# Substitutions in a minibinder against a Finegoldia Fur family regulator

The target was a Fur family transcriptional regulator from Finegoldia.

Target sequence: MKNEVLLKNGLKITKARKLIISILEKEEDPISAEDLYEIFKKKENSNLSTIYRNLKILKSKEIVEVVCEIDGISYYRLKGKKHKHSIICESCGKIIPIDHCPVEKIEMDLEDKTGFKIDSHNLEFRGICPDCQKKNETK

Starting binder sequence: MRHLLFRAERLWRAVIRAFNRLNKDKSSRRLRRAYEQAVHRFVQLSRRIIRLDPKYKPMFKEYRKLIVAQKKILNQ

Structure prediction before any mutation:
């Protein structure tokens, strides 16, 4: 898989690129270049600038993506990796991740019925968390 | 150290308030700047706390996951 992805995008197969992809495959959450480097250096000698250069190349080939920036620091994951949905409490702002995405079954059913190939969706849940519900009940 | 952790908690509450306001008006440049400032202050203090005592690094990694989730919601 790692070799195939690199070759299909015209990239030289290097130990650094394979290890970067391997680390990003195992990470559940997006990570920064510095976090990636801390994992990387346990297995291979390198420096942070090499990590940044390879991330730039992998991003330009759409193998990785930047999910967001926090305080100027970019957080990366493999492109096309399945994302998780969340429920946000409109009262307190608590965010609960949803372990399973129910939309995949719905997309399959819609594809069967319509013949469309569905390649994206947008789903956001909002509500009132149990703690905020309890505050309203004790009045 | 205790006073720094109390201050981190207060800054986190500010992040939540700024997030909630921006989430209701995602196109507001002013609210987006306020959210980013709240996040910046929290992150800077967390770095100081971790530098003083690295045992807090896993705790602030959990807060970072929450900020990632907030930003994903704000960019939808």
């Amino acid at each position: 898989m790692k070799n195939e992805v690199l070759l299909k995008n015209g990239l030289k197969i290097t130990k650094a690129r394979k290890l970067i992809i391997s680390i990003l495959e195992k990470e559940e959450d997006p990570i920064s270049a510095e976090d990636l480097y801390e994992i990387f250096k346990k297995k291979e000698n390198s420096n942070l600038s090499t990590i940044y250069r390879n991330l730039k190349i992998l991003k330009s080939k759409e193998i990785v993506e930047v999910v967001c920036e926090i305080d100027g620091i970019s957080y990366y994951r493999l492109k096309g990796k399945k994302h998780k949905h969340s429920i946000i409490c409109e009262s307190c702002g608590k965010i609960i991740p949803i372990d399973h995405c129910p939309v995949e079954k719905i997309e399959m059913d819609l594809e069967d019925k319509t013949g469309f190939k569905i390649d994206s969706h947008n789903l956001e849940f909002r509500g009132i968390c149990p703690d905020c519900q309890k505050k309203n009940e004790t009045k | 150290m205790r006073h720094l952790l109390f201050r981190a908690e207060r800054l986190w509450r500010a992040v939540i308030r700024a997030f909630n306001r921006l989430n209701k008006d995602k196109s507001s440049r002013r609210l987006r700047r306020a959210y980013e400032q709240a996040v910046h202050r929290f992150v800077q203090l967390s770095r100081r706390i971790i530098r003083l005592d690295p045992k807090y690094k896993p705790m602030f990694k959990e807060y970072r996951k929450l900020i990632v989730a907030q930003k994903k919601i704000l960019n939808q």

All structures and binding effects were computed rather than measured, and may be mistaken.

## 1. I67V/Q70I

According to the prediction, I67V/Q70I made the binder far worse at holding the target, so the starting design remained the incumbent. In binder helix 3, Ile67 had rested against target Ile70, and Gln70 against target Ile95. The mutant could not be placed reliably, and neither substitution could be singled out.

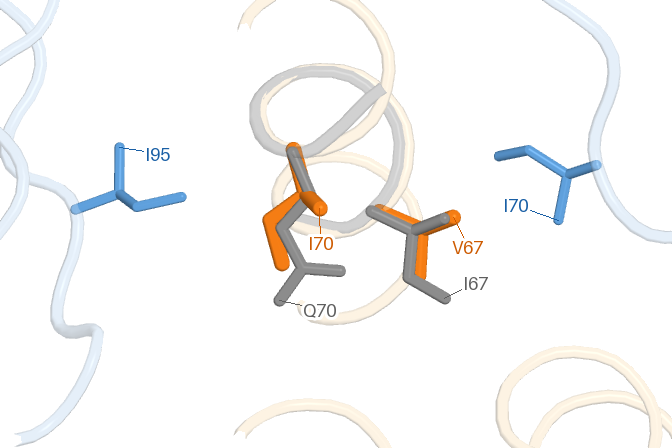
I67V/Q70I overlaid on the earlier pose near target Ile70 and Ile95, with old side chains gray, new ones orange and target residues blue. The close-ups each come from a single predicted structure, whose polar contacts are dashed; the text goes by what most predictions agree on, which may be fewer bonds.

## 2. K26E

K26E greatly reduced predicted binding relative to the incumbent. Lys26, in a binder loop, had lain near the similarly charged target Arg126, so glutamate might have seemed a better partner. The mutant had no dependable docked structure, however, and the contacts did not explain the loss.

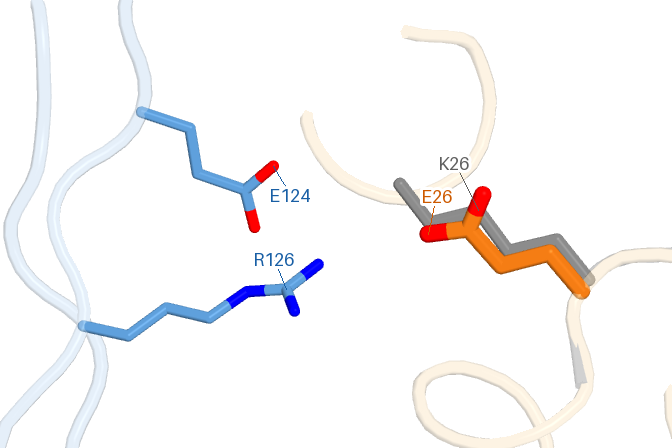
K26E overlaid on the earlier pose, with target Glu124 and Arg126.

## 3. I16T/Q70F

Computed affinity after I16T/Q70F stood far below that of the incumbent. Binder Ile16, in helix 1, had grazed target Cys92, while Gln70 had lain against target Ile95. The pair added polarity at one site and aromatic bulk at the other, but the binding mode became uncertain and the cause stayed unresolved.

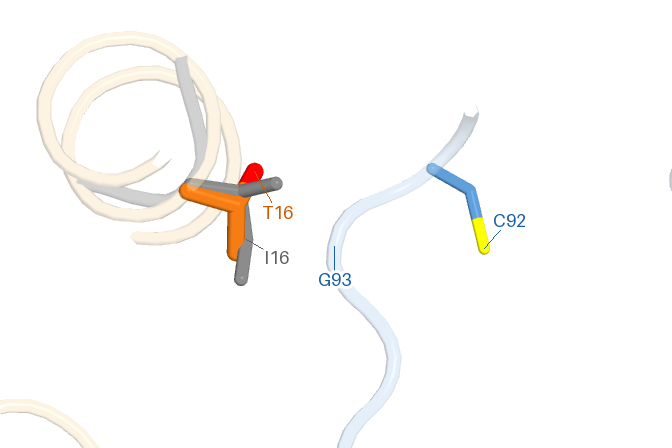
I16T overlaid on the earlier pose, with target Cys92 and Gly93.

## 4. L66F/V68L

L66F/V68L weakened the modelled interaction with the target. In binder helix 3, Leu66 had brushed target Ile95, and Val68 had sat against target Pro30 and Cys68. Both replacements were larger and may have crowded the interface, although no trustworthy pose was available to confirm this.

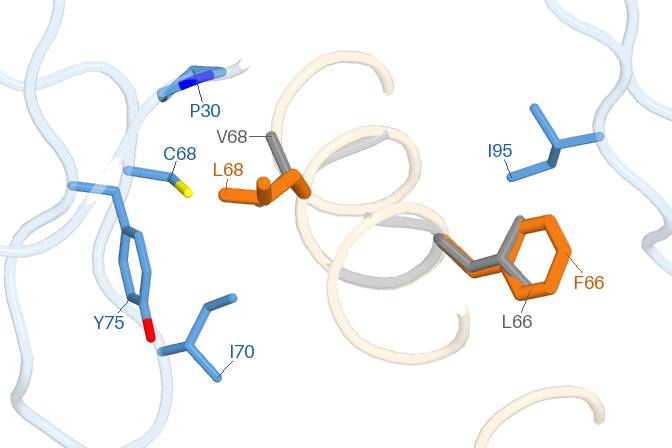
L66F/V68L overlaid on the earlier pose, with target Pro30, Cys68, Ile70, Tyr75 and Ile95.

## 5. R64H

With R64H, predicted affinity was sharply diminished versus the incumbent. Arg64, in binder helix 3, had formed a salt bridge with target Asp35 and leaned on target Tyr75. The mutant could not be docked with confidence. Histidine, shorter and mostly neutral, perhaps supplied neither the charge pairing nor adequate nonpolar contact in its place.

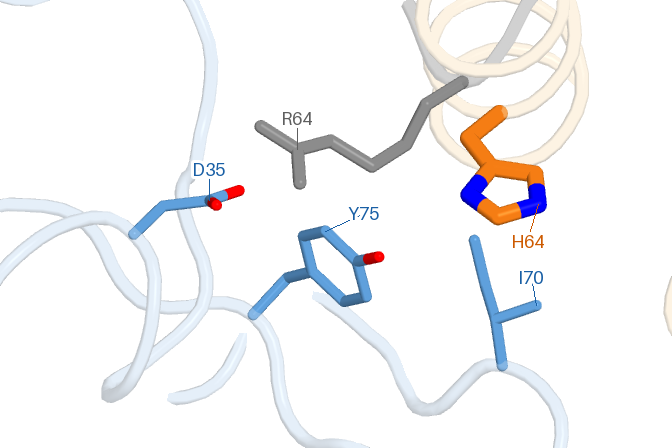
R64H with target Asp35, Ile70 and Tyr75.

## 6. K65E

K65E was predicted to leave the binder much less able to hold the target. Lys65, in binder helix 3, had lain against target Asp29 and formed a salt bridge with it. Reversing the charge plausibly turned attraction into repulsion, though the mutant's placement was uncertain.

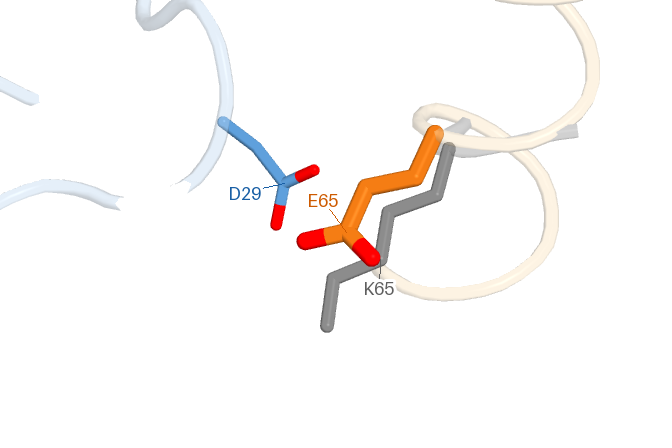
K65E overlaid on the earlier pose, with target Asp29.

## 7. I16V/R64I

The I16V/R64I mutant improved predicted binding and became the incumbent. Binder Val16 settled against target Gly93, whereas isoleucine had only grazed Cys92. Binder Ile64 gave up the salt bridge to target Asp35 but contacted Ile70 as well as Tyr75, suggesting that a branched hydrocarbon suited this nonpolar patch.

Elsewhere, binder Asn23 gained a hydrogen bond to target Glu124 and Val68 reached target Tyr75, while binder Phe19 and Ile73 lost contact with target Ile95. Neither substitution could be credited alone.

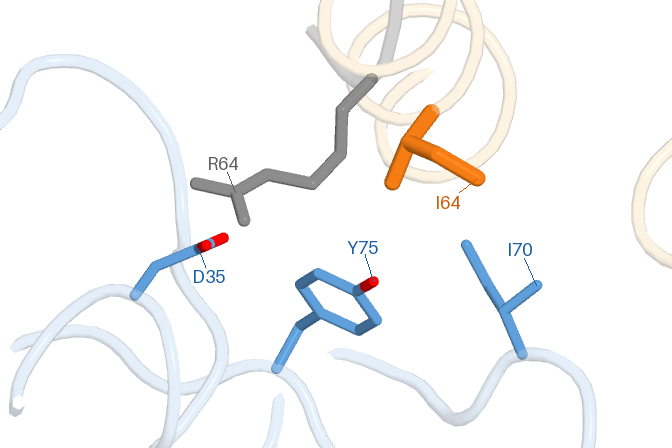
R64I with target Asp35, Ile70 and Tyr75.

## 8. H40R/I64M

Expected affinity after H40R/I64M fell below that of the incumbent. His40, in binder helix 2, had packed against and hydrogen-bonded to target Asp71, which arginine scarcely reached. Binder Met64 only skimmed target Ile70 and Tyr75, and Lys65 no longer rested on target Asp29. Either of the longer, more flexible side chains may have fitted less snugly.

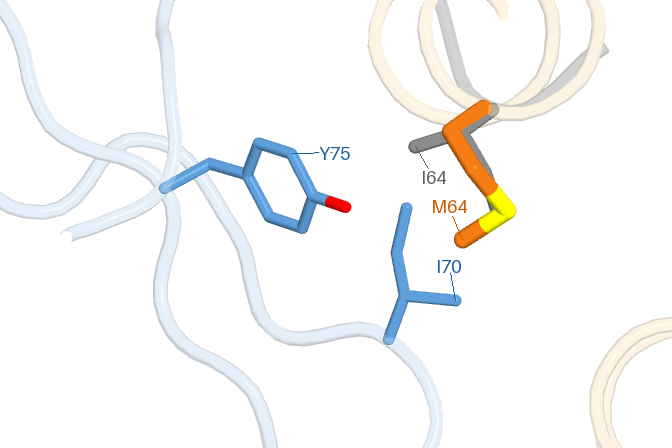
I64M with target Ile70 and Tyr75.

## 9. K24R

K24R strengthened the predicted interaction and was carried forward. Lys24, in binder helix 1, had made no persistent contact, whereas arginine formed a salt bridge with target Glu90 despite approaching target Arg126. As the charge was unchanged, the benefit probably came from the reach and hydrogen-bonding geometry of the guanidinium group.

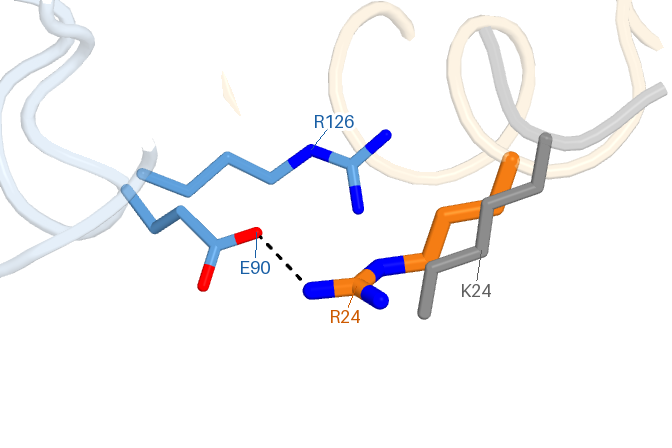
K24R with target Glu90 and Arg126.

## 10. R24F/K71L

With R24F/K71L, computed affinity was greatly diminished versus the incumbent. Binder Phe24 lost the bridge to target Glu90 and found no stable partner. In helix 3, Lys71 had stretched along target Cys68, Glu69 and Ile70, hydrogen-bonding to the Glu69 backbone; leucine, lacking a side-chain donor, kept only Cys68. Contacts from binder Asn23 to target Glu124 and Val68 to target Tyr75 also disappeared. Either substitution could have been responsible.

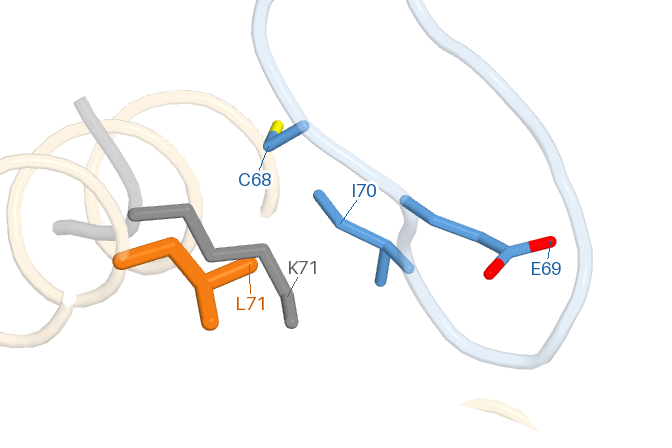
K71L with target Cys68, Glu69 and Ile70.

## 11. N20E

According to the prediction, N20E made the binder far worse at holding the target. Asn20, in binder helix 1, had rested on target Glu90 and hydrogen-bonded to its backbone. Glutamate merely brushed target Cys92 and Gly93, and binder Trp12 and Arg24 lost their bonds to target Cys92 and Glu90, respectively. Repulsion from Glu90 was a likely contributor.

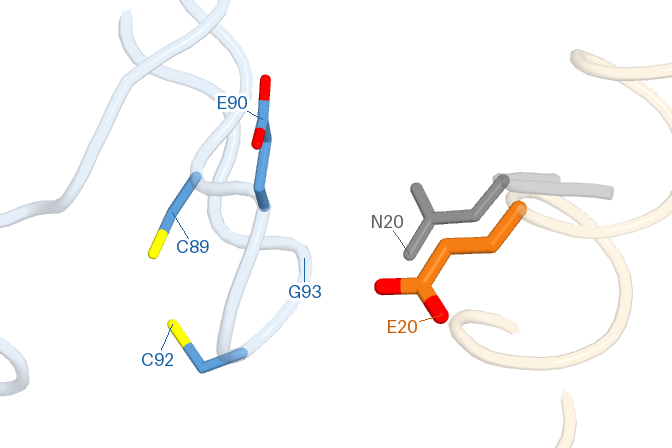
N20E with target Cys89, Glu90, Cys92 and Gly93.

## 12. I73N

I73N reduced modelled binding relative to the incumbent. Both side chains, in binder helix 3, contacted target Ile88, but a polar amide presumably matched that hydrocarbon less well. Binder Trp12, Asn23 and Arg24 also lost polar contacts, suggesting that the disturbance extended to helix 1.

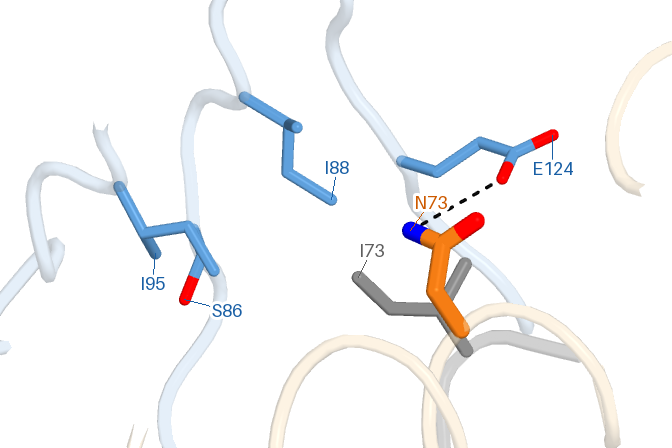
I73N with target Ser86, Ile88, Ile95 and Glu124.

## 13. Q70Y

Predicted affinity after Q70Y stood below that of the incumbent. Binder Gln70 had only grazed target Ile95, whereas tyrosine lay against Gly93 and Ile95 and hydrogen-bonded to the Gly93 backbone. However, binder Ala69 lost its packing with target Ile95, and Lys71 its bond to the target Glu69 backbone. The ring seemingly gained contacts at its neighbours' expense.

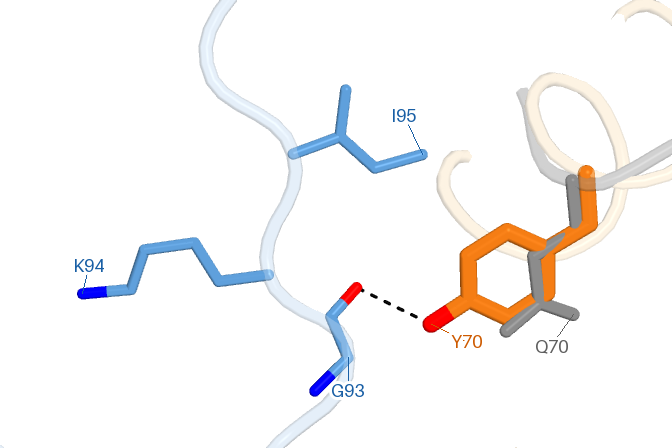
Q70Y with target Gly93, Lys94 and Ile95.

## 14. L66R

L66R left the predicted interaction essentially unchanged and was not adopted. Binder Leu66 had rested on target Lys94 and Ile95; arginine kept both, perhaps through its aliphatic stem, and added Gly93. The bonds from binder Asn23 and Arg24 to target Glu124 and Glu90 disappeared, suggesting that neither was indispensable.

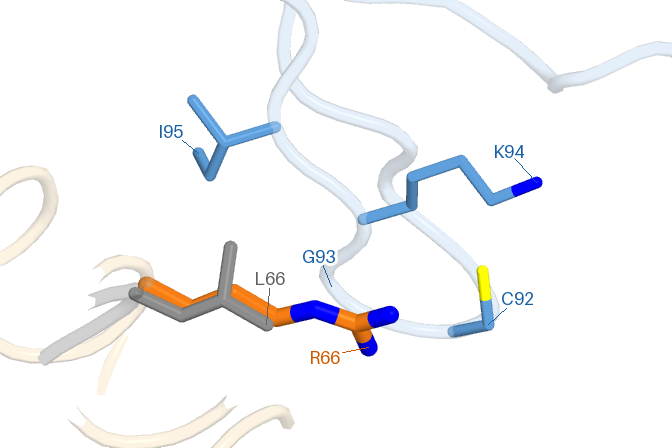
L66R with target Cys92, Gly93, Lys94 and Ile95.

## 15. W12F/R24K

With W12F/R24K, expected affinity was diminished versus the incumbent. Trp12, in binder helix 1, had hydrogen-bonded to the target Cys92 backbone, for which phenylalanine lacks the ring NH. Restoring binder Lys24 removed the bridge to target Glu90. Neither replacement made lasting contact. Lysine had already compared unfavorably, so the separate cost of W12F remained unknown.

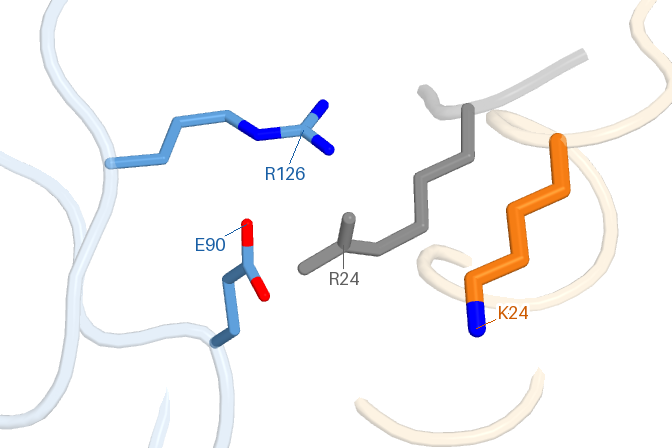
R24K with target Glu90 and Arg126.

## 16. K72M

K72M was predicted to make the binder better at holding the target, and the mutant became the incumbent. Lys72, in binder helix 3, had sat near the positive target Arg77. Methionine instead nestled against target Pro30 and Val67, probably both relieving repulsion and covering nonpolar surface.

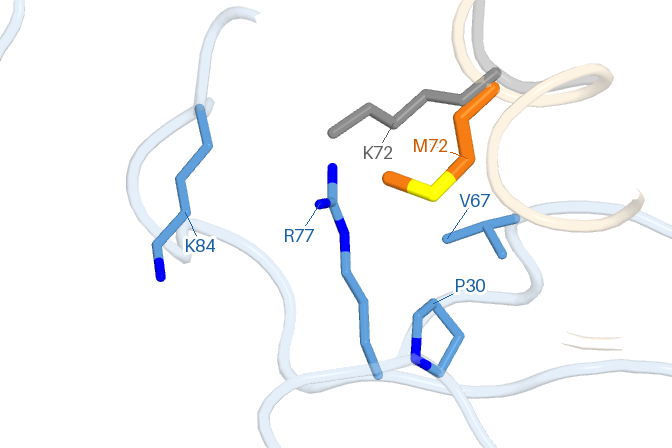
K72M with target Pro30, Val67, Arg77 and Lys84.

## 17. A69G

A69G did essentially nothing to computed binding, and alanine was kept. Removing this methyl group from binder helix 3 left only a glancing contact with target Ile95, while binder Leu66 picked up target Lys94. The methyl apparently contributed little, or its loss was offset.

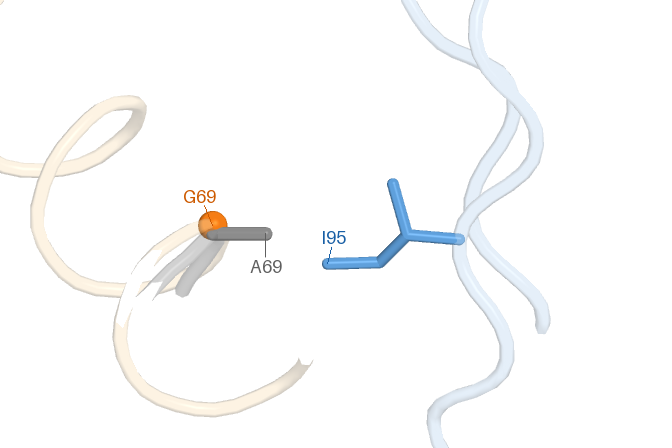
A69G with target Ile95.

## 18. V16E/F19D

Modelled affinity after V16E/F19D lay far below that of the incumbent. In binder helix 1, Val16 had covered target Cys92 and Gly93, and Phe19 target Ile88. Neither acidic replacement held a contact, plausibly because burying carboxylates there was costly. Binder Trp12 and Asn20 also lost their bonds to the target backbone, and a renewed bridge from Lys65 to target Asp29 did not compensate.

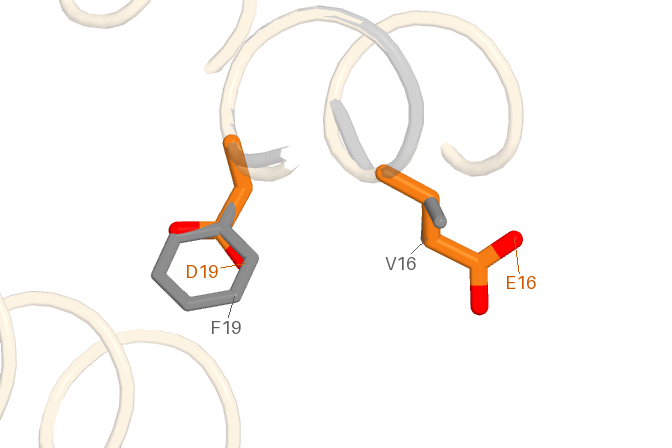
V16E/F19D, with the old binder overlaid on the new pose and no target residue near enough to draw.

## 19. Q70F/I73M

Q70F/I73M greatly weakened the predicted interaction and was not retained. Binder Phe70 pressed against target Gly93 and Ile95, where glutamine had only skimmed Ile95, and Met73 preserved contact with target Ile88. As with Q70Y, binder Ala69 lost its packing and Lys71 its hydrogen bond; Asn20 also ceased to rest on target Glu90. This pointed to aromatic bulk at position 70, although methionine's share was not isolated.

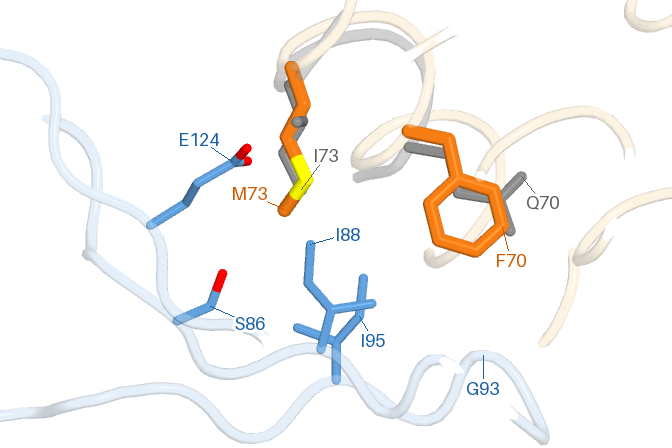
Q70F/I73M with target Ser86, Ile88, Gly93, Ile95 and Glu124.

## The resulting design and the target's preferences

The best design carried I16V/K24R/R64I/K72M. It was predicted to bind far better than the start, with a confidently modelled interface.

Final binder sequence: MRHLLFRAERLWRAVVRAFNRLNRDKSSRRLRRAYEQAVHRFVQLSRRIIRLDPKYKPMFKEYIKLIVAQKMILNQ

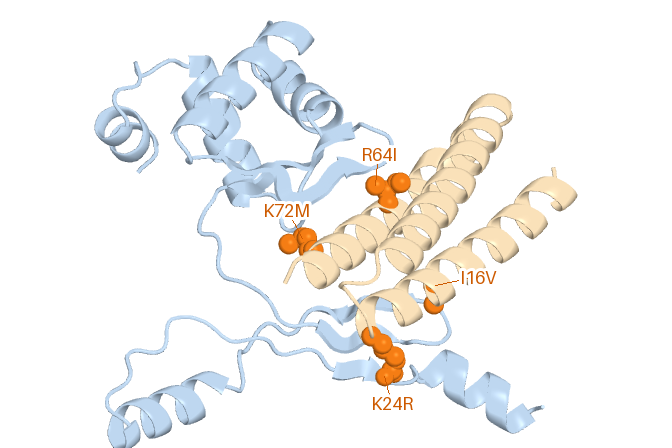
The final complex, with the target pale blue, the binder pale orange and side chains differing from the start as orange spheres.

The predictions favored a nonpolar face on binder helix 3, with Ile64, Ile67, Val68 and Met72 covering target Pro30, Val67, Cys68, Ile70 and Tyr75. They also favored hydrophobic side chains at binder positions 19 and 73 against target Ile88, and at position 16 beside target Cys92 and Gly93.

Around these patches, the preferred design used side chains able to hydrogen-bond to the target backbone: binder Trp12, Asn20 and Lys71 engaged Cys92, Glu90 and Glu69, respectively. Binder Arg24 paired with target Glu90, and His40 with target Asp71. Support for several positions, including 12, 16, 19, 40 and 71, came only from double mutants.

Binder positions 66 and 69 tolerated arginine and glycine, respectively. The predictions disfavored aromatic rings at 70, asparagine at 73, lysine at 72 near target Arg77, and acidic residues at 20, 26, 65 or the 16/19 pair. Overall, they favored added contacts that left the surrounding interface largely intact.